# Interface edits in a minibinder against a Planctomycetota PEP-CTERM protein

The target was a PEP-CTERM sorting domain-containing protein from a Planctomycetota bacterium.

Target sequence: MMKTFRSLLAVVLVAGLAAAAQAQDLTVTVNGDFANGGSIVWDLTGAPADAPTAILASMDDTGFSIGPFLTLDIGPQIVPVAVGPTDANGELSHTLNFPALPPSINVNSITFYSQAVSLAAGPPMFGFAVSDVESATVN

Starting binder sequence: MSEKEEIKIFALAFYDPILDALEDYKKNPFAKLLFGFSDEEIDEKIKEFKESMEKYLEEVDKLD

In silico complex, binder last:
């Protein structure tokens, strides 16, 4: 039995629980003007400052695994919309400006799902913060 | 396995699938049409996220 792995796993569980308590505020919001030539804005708040973070989007909500440690609610095909460290305020955002689409492409009533994940602590602590799922419909 | 190696495994579990998804994005013309990232923008995101990963792993190497 790997005693070091069990000790690290206990630290990860404690850090993950603390990160999950902090991540009750981890929030991604999605807003948009979905007319042709419009935009979608993803805003993430409530992460630790300067934390490794991703805002992910998917057309499906059936799950995506991050190793054996965490399963996101969205997926399985994910699109990372924003990656980075968060800024000094624990925030990250991205604006997508739609290109003008050909008339033959109908994007009315497309629903997609967004979820964010962050490493909640730096070494030697380890844990994830995960947002609730934000659904959005592009018209 | 050392504690450093275990921490690196957990960190890579975060980084690797997201980096893979960024590479797969470049191969999906419908995702590019709907979400609008150019290959150059994706390559910039990959570079930035790899740099974040390398910095994180360097900080792990400083432990002990």
């Amino acid at each position: 039995m790997m005693k070091t792995f069990r000790s690290l796993l206990a630290v990860v569980l404690v850090a993950g629980l603390a990160a999950a308590a902090q991540a009750q505020d981890l929030t991604v919001t999605v807003n948009g003007d979905f007319a042709n030539g419009g935009s979608i804005v993803w805003d993430l708040t409530g992460a630790p400052a300067d934390a490794p973070t991703a805002i992910l989007a998917s057309m499906d909500d059936t799950g995506f695994s991050i190793g054996p440690f965490l399963t996101l609610d969205i997926g399985p095909q994910i699109v990372p919309v924003a990656v980075g460290p968060t800024d000094a305020n624990g925030e990250l955002s991205h604006t997508l400006n739609f290109p003008a689409l050909p008339p033959s492409i109908n994007v009315n009533s497309i629903t997609f799902y967004s979820q964010a994940v962050s490493l909640a602590a730096g070494p030697p602590m380890f844990g994830f913060a995960v947002s609730d799922v934000e659904s959005a419909t592009v018209n | 396995m050392s504690e450093k190696e275990e921490i690196k495994i957990f960190a890579l579990a975060f980084y690797d699938p997201i980096l893979d998804a960024l590479e797969d994005y470049k191969k999906n013309p419908f995702a590019k049409l709907l979400f609008g990232f150019s290959d150059e923008e994706i390559d910039e995101k990959i570079k930035e996220f790899k740099e974040s990963m390398e910095k994180y792993l360097e900080e792990v190497d400083k432990l002990d």

All structures were modeled, and the effects on binding are computed estimates that have not been tested experimentally.

## Helices 1 and 2 against the target's strands

The first variant carried F14M in binder helix 1, where F14 lay against target P52, T53, V117, S118, L119 and F128. Predicted affinity fell sharply, and the starting design remained the incumbent. The variant could not be placed reliably, suggesting that flexible methionine could not replace the broad, rigid ring.

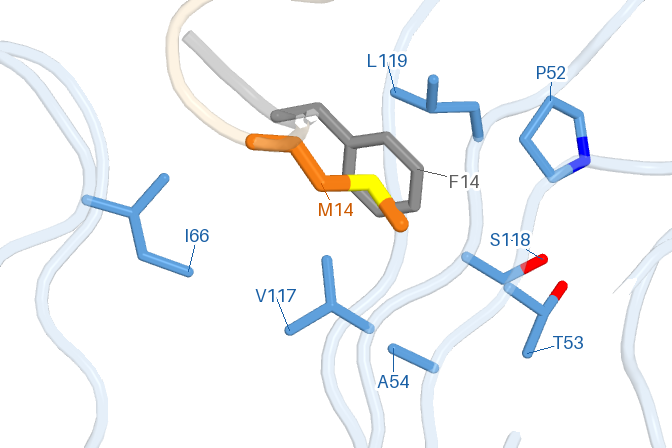
F14M near target P52, V117 and L119, with the old side chain gray, the new one orange and target residues blue. Each close-up shows one of several predicted models, with close polar atoms joined by dashes; the description keeps to bonds found in a majority of the models.

A31L altered a helix 2 alanine that had no consistent target contact. The edit was predicted to improve binding and was carried forward. L31 reached target Q77 and V79, probably burying surface that the short methyl group had left exposed.

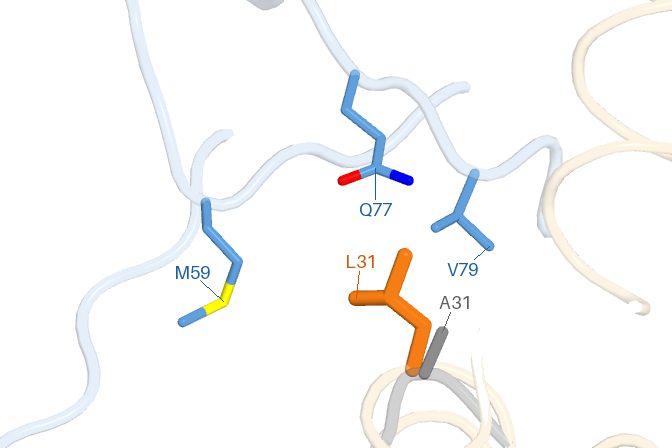
A31L beside target M59, Q77 and V79.

F14Y added a hydroxyl to the ring lying among target P52, T53, V117, L119 and F128. This variant was a poorer predicted binder than the incumbent and was dropped. Y14 hydrogen-bonded to the target backbone at P52, A54 and V117, but the binder shifted and the ring left target T53 and F128. Accommodating the hydroxyl may have cost more in packing than the bonds returned.

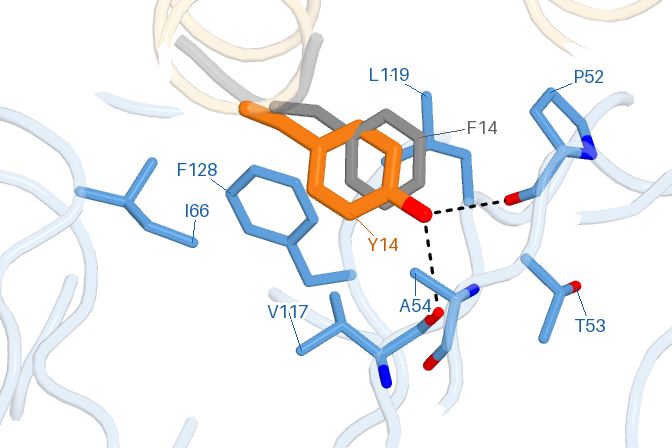
F14Y among target P52, A54, V117 and L119.

In helix 2, F35R replaced a ring that contacted target W42, A57, V79 and V81. It was predicted to destabilize the complex severely and was rejected. R35 only grazed target L96, consistent with a charged group being ill suited to this hydrophobic patch.

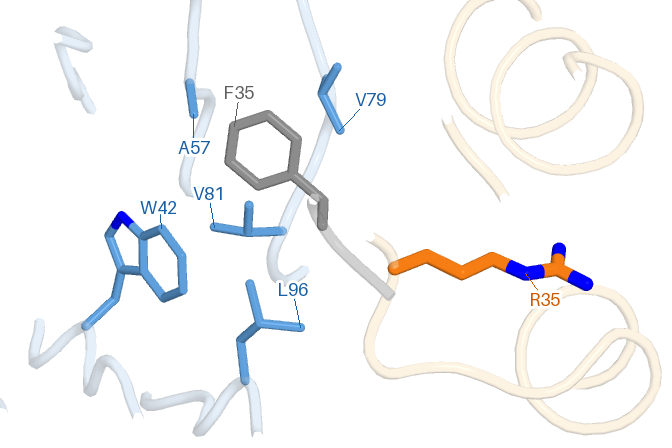
F35R with target W42, A57, V79, V81 and L96.

E3K reversed a charge near the start of helix 1, where E3 made no persistent target contact. Predicted affinity rose, and the incumbent now carried E3K and A31L. K3 also lacked a stable partner, although binder F30 gained contact with target M59. The contacts did not clearly explain the gain.

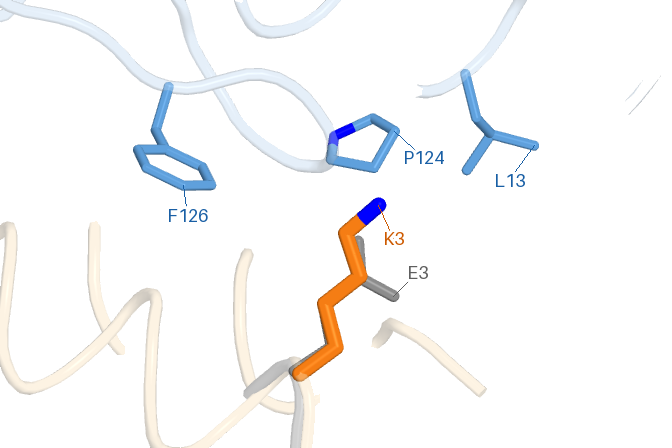
E3K and target L13, P124 and F126.

Further along helix 1, P17T replaced a proline resting against target F64. The edit was predicted to impair binding and was not kept. T17 touched target F64 and I66, but the binder moved, separating its F10 from target F126 and its A13 from target F69. Proline may have shaped the helix to fit this surface.

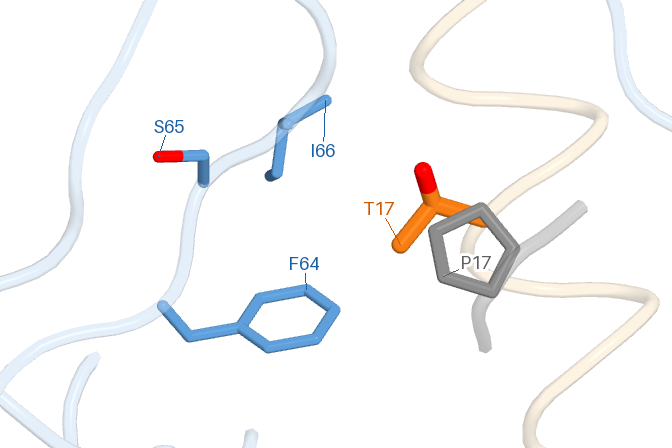
P17T next to target F64, S65 and I66.

## Helix 3, the proline-rich target loop and the central patch

One variant combined L31S, E59A and L63M. Binder L31 had contacted target Q77 and V79, E59 in helix 3 had met target P123, and L63 in the tail had met target P123 and P124. The result was a much poorer predicted binder, leaving the incumbent in place. A59 and M63 retained their partners, whereas S31 only brushed target V79. Lost leucine packing at 31 was a plausible cause, though the edits were not separated.

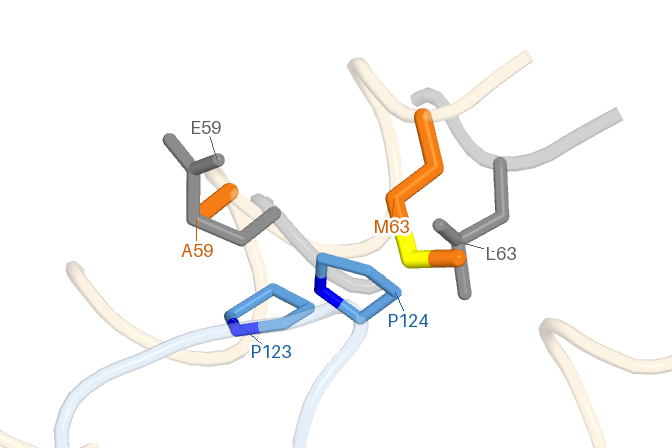
L63M and E59A beside target P123 and P124.

I18M changed a helix 1 residue seated against target A54 and P80. Predicted affinity dropped steeply, and I18 was retained. M18 contacted target L56 instead, and binder F35 lost target W42. The compact, branched isoleucine probably fitted this site better than a longer, flexible chain.

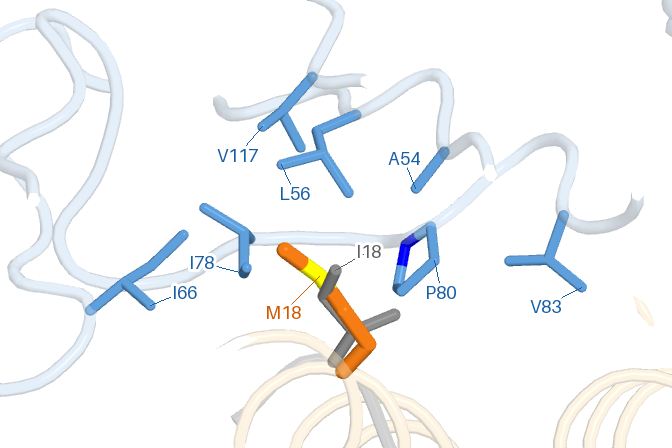
I18M among target A54, L56 and P80.

V60A trimmed a helix 3 side chain that touched target P123. The edit was predicted to impair binding greatly and was discarded. A60 still reached that proline, while binder L34 lost target M59. Reduced nonpolar burial may have contributed, but the contacts left the size of the effect unexplained.

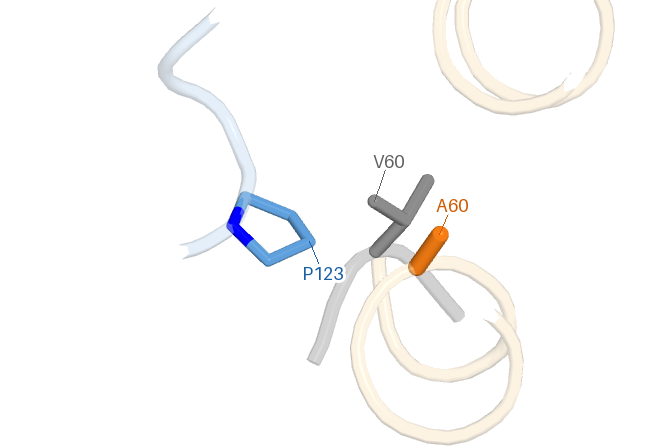
V60A facing target P123.

L34M, Y56F and L63W were introduced together. In the incumbent, L34 in helix 2 met target M59 and F98, Y56 in helix 3 met target L119 and P123, and L63 met target P123 and P124. The combination was predicted to destabilize the complex strongly and was set aside. M34 traded target F98 for I110, F56 lay against target P52, L119 and A121, and W63 found no lasting contact. Binder positions 56, 60 and 63 all lost target P123, a likely cost that could not be assigned to one edit.

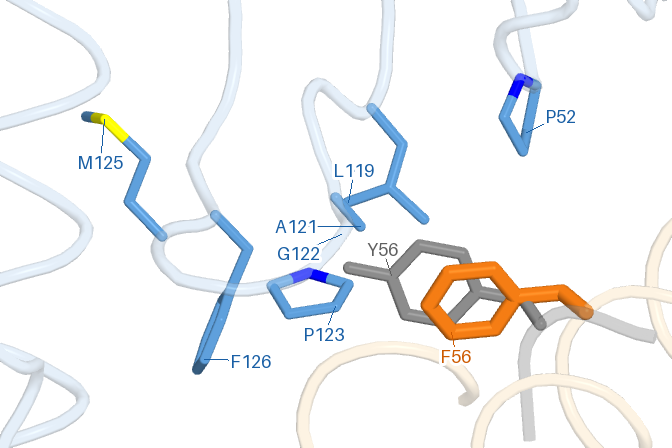
Y56F with target P52, L119, A121 and P123.

Y56N alone put a short amide in place of the ring spanning target L119 and P123. Predicted affinity fell far below that of the incumbent, which stood. No dependable binding arrangement emerged, perhaps because asparagine lacked the reach and nonpolar surface to hold helix 3 against the target loop.

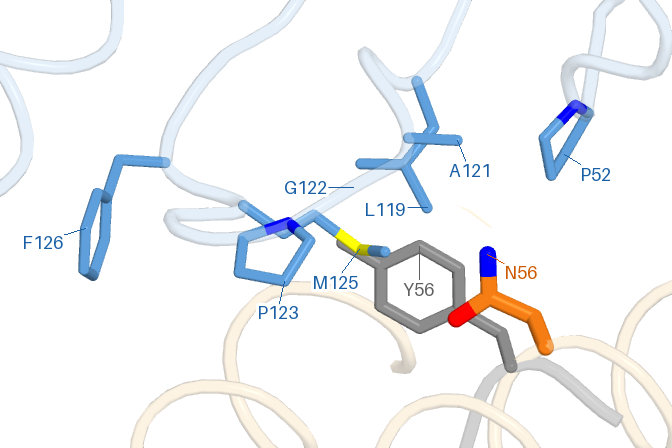
Y56N near target L119, G122 and P123.

## Around the target's V79–V83 strand and along helix 1

L22F enlarged a helix 1 residue adjoining target P80. It gave a far poorer predicted binder and was rejected. F22 kept target P80 and added V83, but binder Y15 lost target P52 and binder I18 lost target A54. The bulkier ring apparently disturbed packing along the helix.

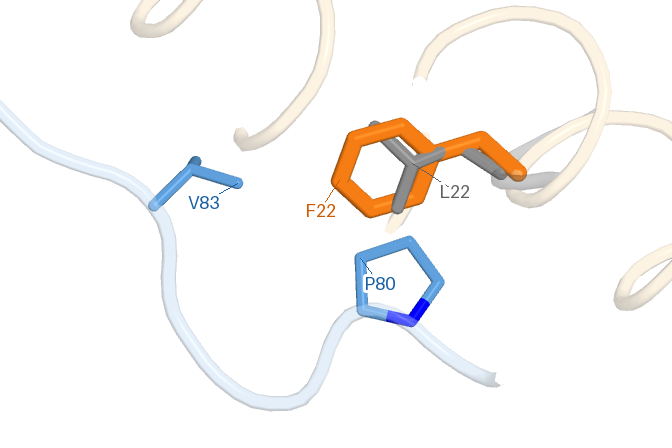
L22F against target P80 and V83.

L31V shortened the side chain that reached target Q77 and V79. A large fall in predicted affinity followed, so leucine stayed. V31 made no sustained target contact. As with alanine and serine, insufficient reach was a likely explanation, and valine's lower helix propensity may have added to it.

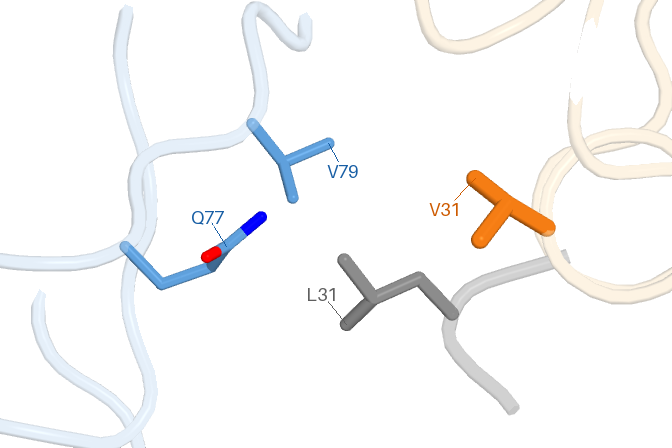
L31V alongside target Q77 and V79.

A11F placed a ring in helix 1 where alanine had only skimmed target L119. The edit was predicted to impair binding severely and was dropped. The variant had no well-defined position on the target, possibly because the space beside target L119 was too small for phenylalanine.

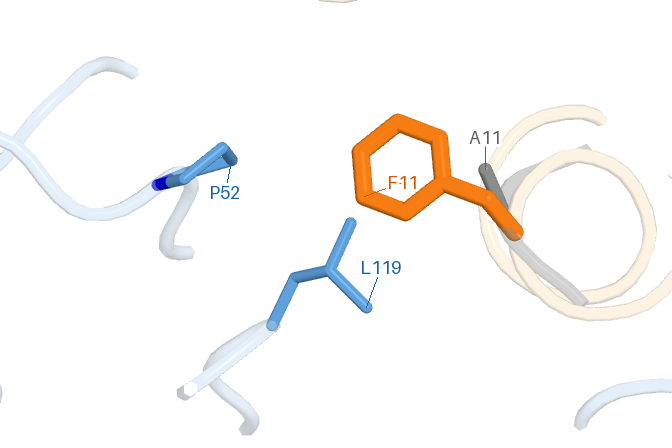
A11F, overlaid on the incumbent's pose, near target P52 and L119.

In the binder loop after helix 2, F37Y modified a ring contacting target V81 and H94. Predicted affinity declined sharply, and the incumbent was unchanged. Y37 preserved both contacts and hydrogen-bonded to target H94 and the V81 backbone, while binder F30 lost target M59. The local contacts did not explain the decline, although removing water from the hydroxyl may have been costly.

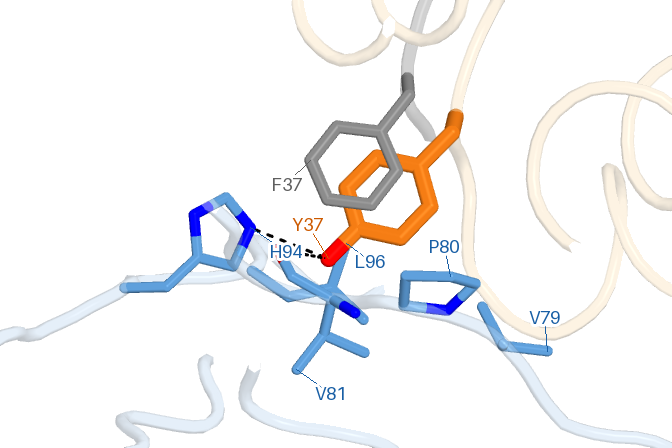
F37Y beside target V81, H94 and L96.

Another variant joined P17I, L31S and F37I. Binder P17 had touched target F64, L31 had touched target Q77 and V79, and F37 had touched target V81 and H94. This set was predicted to destabilize the complex greatly and was not adopted. I17 added target I66, but S31 and I37 both disengaged and the binder shifted. Losing those hydrophobic contacts probably mattered, though each edit's share remained unknown.

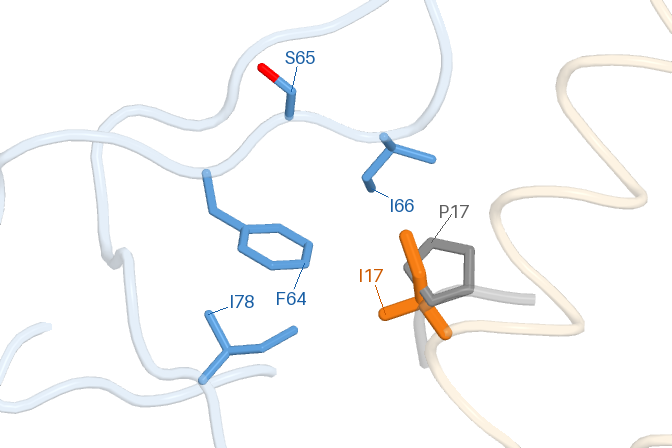
P17I with target F64, I66 and I78.

F37K exchanged the ring at target V81 and H94 for a flexible, charged chain. The variant was a much poorer predicted binder, and F37 remained. K37 made only glancing contact with target H94, and in the displaced binder F14 lost target F128. The original ring may have helped position the wider interface.

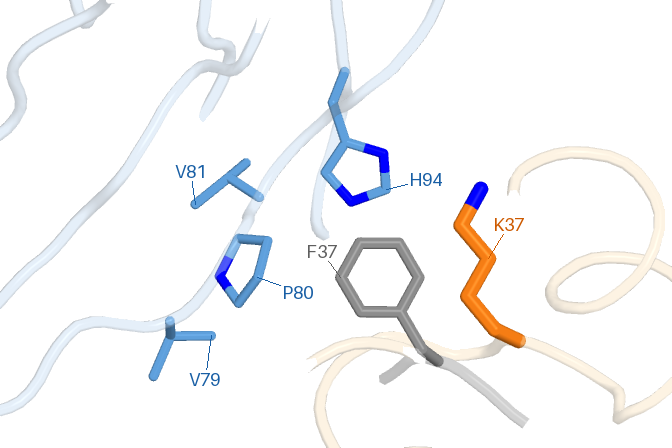
F37K near target V81 and H94.

Y25R altered a helix 1 residue lying against target V79. It was predicted to impair binding substantially and was discarded. R25 kept that contact and hydrogen-bonded to the target P80 backbone, but binder F30 lost target M59 and binder L31 lost target Q77. Tyrosine may have supported the neighboring helix 2 contacts better than arginine could.

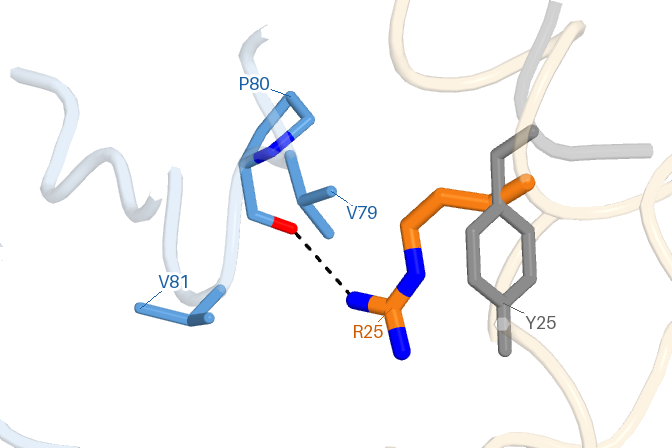
Y25R along target V79, P80 and V81.

F10G, I46V and L63M were applied together. F10 in helix 1 had contacted target F69, L119, F126, G127 and F128, I46 in helix 3 had no regular target partner, and L63 had met target P123 and P124. Predicted affinity rose, and this variant became the incumbent. G10 only grazed target F69, F126 and F128, V46 stayed off the target, and M63 kept both prolines. Removing the ring may have relieved crowding, but the contacts did not account for the gain, and no single edit could be credited.

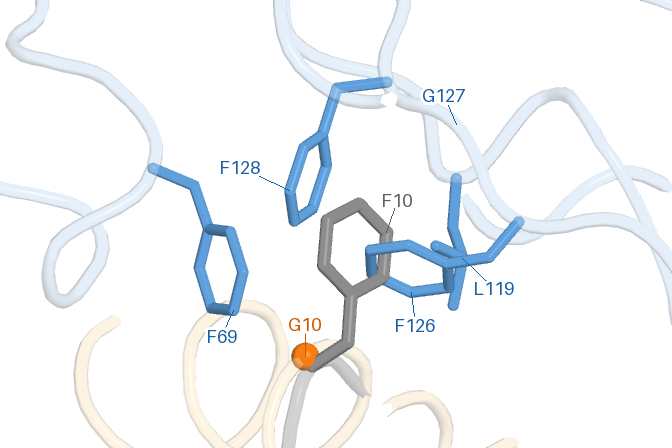
F10G among target F69, L119, F126 and F128.

## The complete interface

The best design carried E3K, F10G, A31L, I46V and L63M and was a far better predicted binder than the starting design.

Final binder sequence: MSKKEEIKIGALAFYDPILDALEDYKKNPFLKLLFGFSDEEIDEKVKEFKESMEKYLEEVDKMD

In its confidently modeled interface, binder K3 and Y56 hydrogen-bonded to the target backbone at P124 and A121, respectively, and binder I7 rested on target F126.

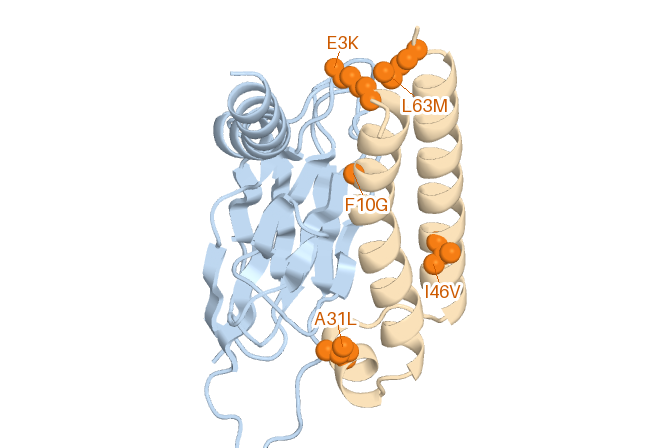
The final complex, with the target pale blue, the binder pale orange and side chains that differ from the start as orange spheres.

The predictions favored a largely hydrophobic binder face with closely matched side chains. Phenylalanine was preferred at binder position 14, against target P52, V117 and L119, and at 35 and 37, around target W42, V81 and H94. Binder P17 suited target F64, while I18, L22, Y25 and a leucine at 31 suited the surface around target V79 and P80. At the target's P123 loop, the models favored tyrosine at binder position 56 and valine at 60. Lysine was preferred to glutamate at 3, and the ring at 10 was dispensable, at least alongside I46V and L63M.

The predictions disfavored charged or small polar replacements for the rings at binder positions 25, 35, 37 and 56, added bulk at 11 and 22, methionine at 14 and 18, and shorter side chains at 31 and 60. New hydrogen bonds at 14, 25 and 37 all accompanied lower predicted affinity, so the models favored preserving the existing aromatic packing at those sites.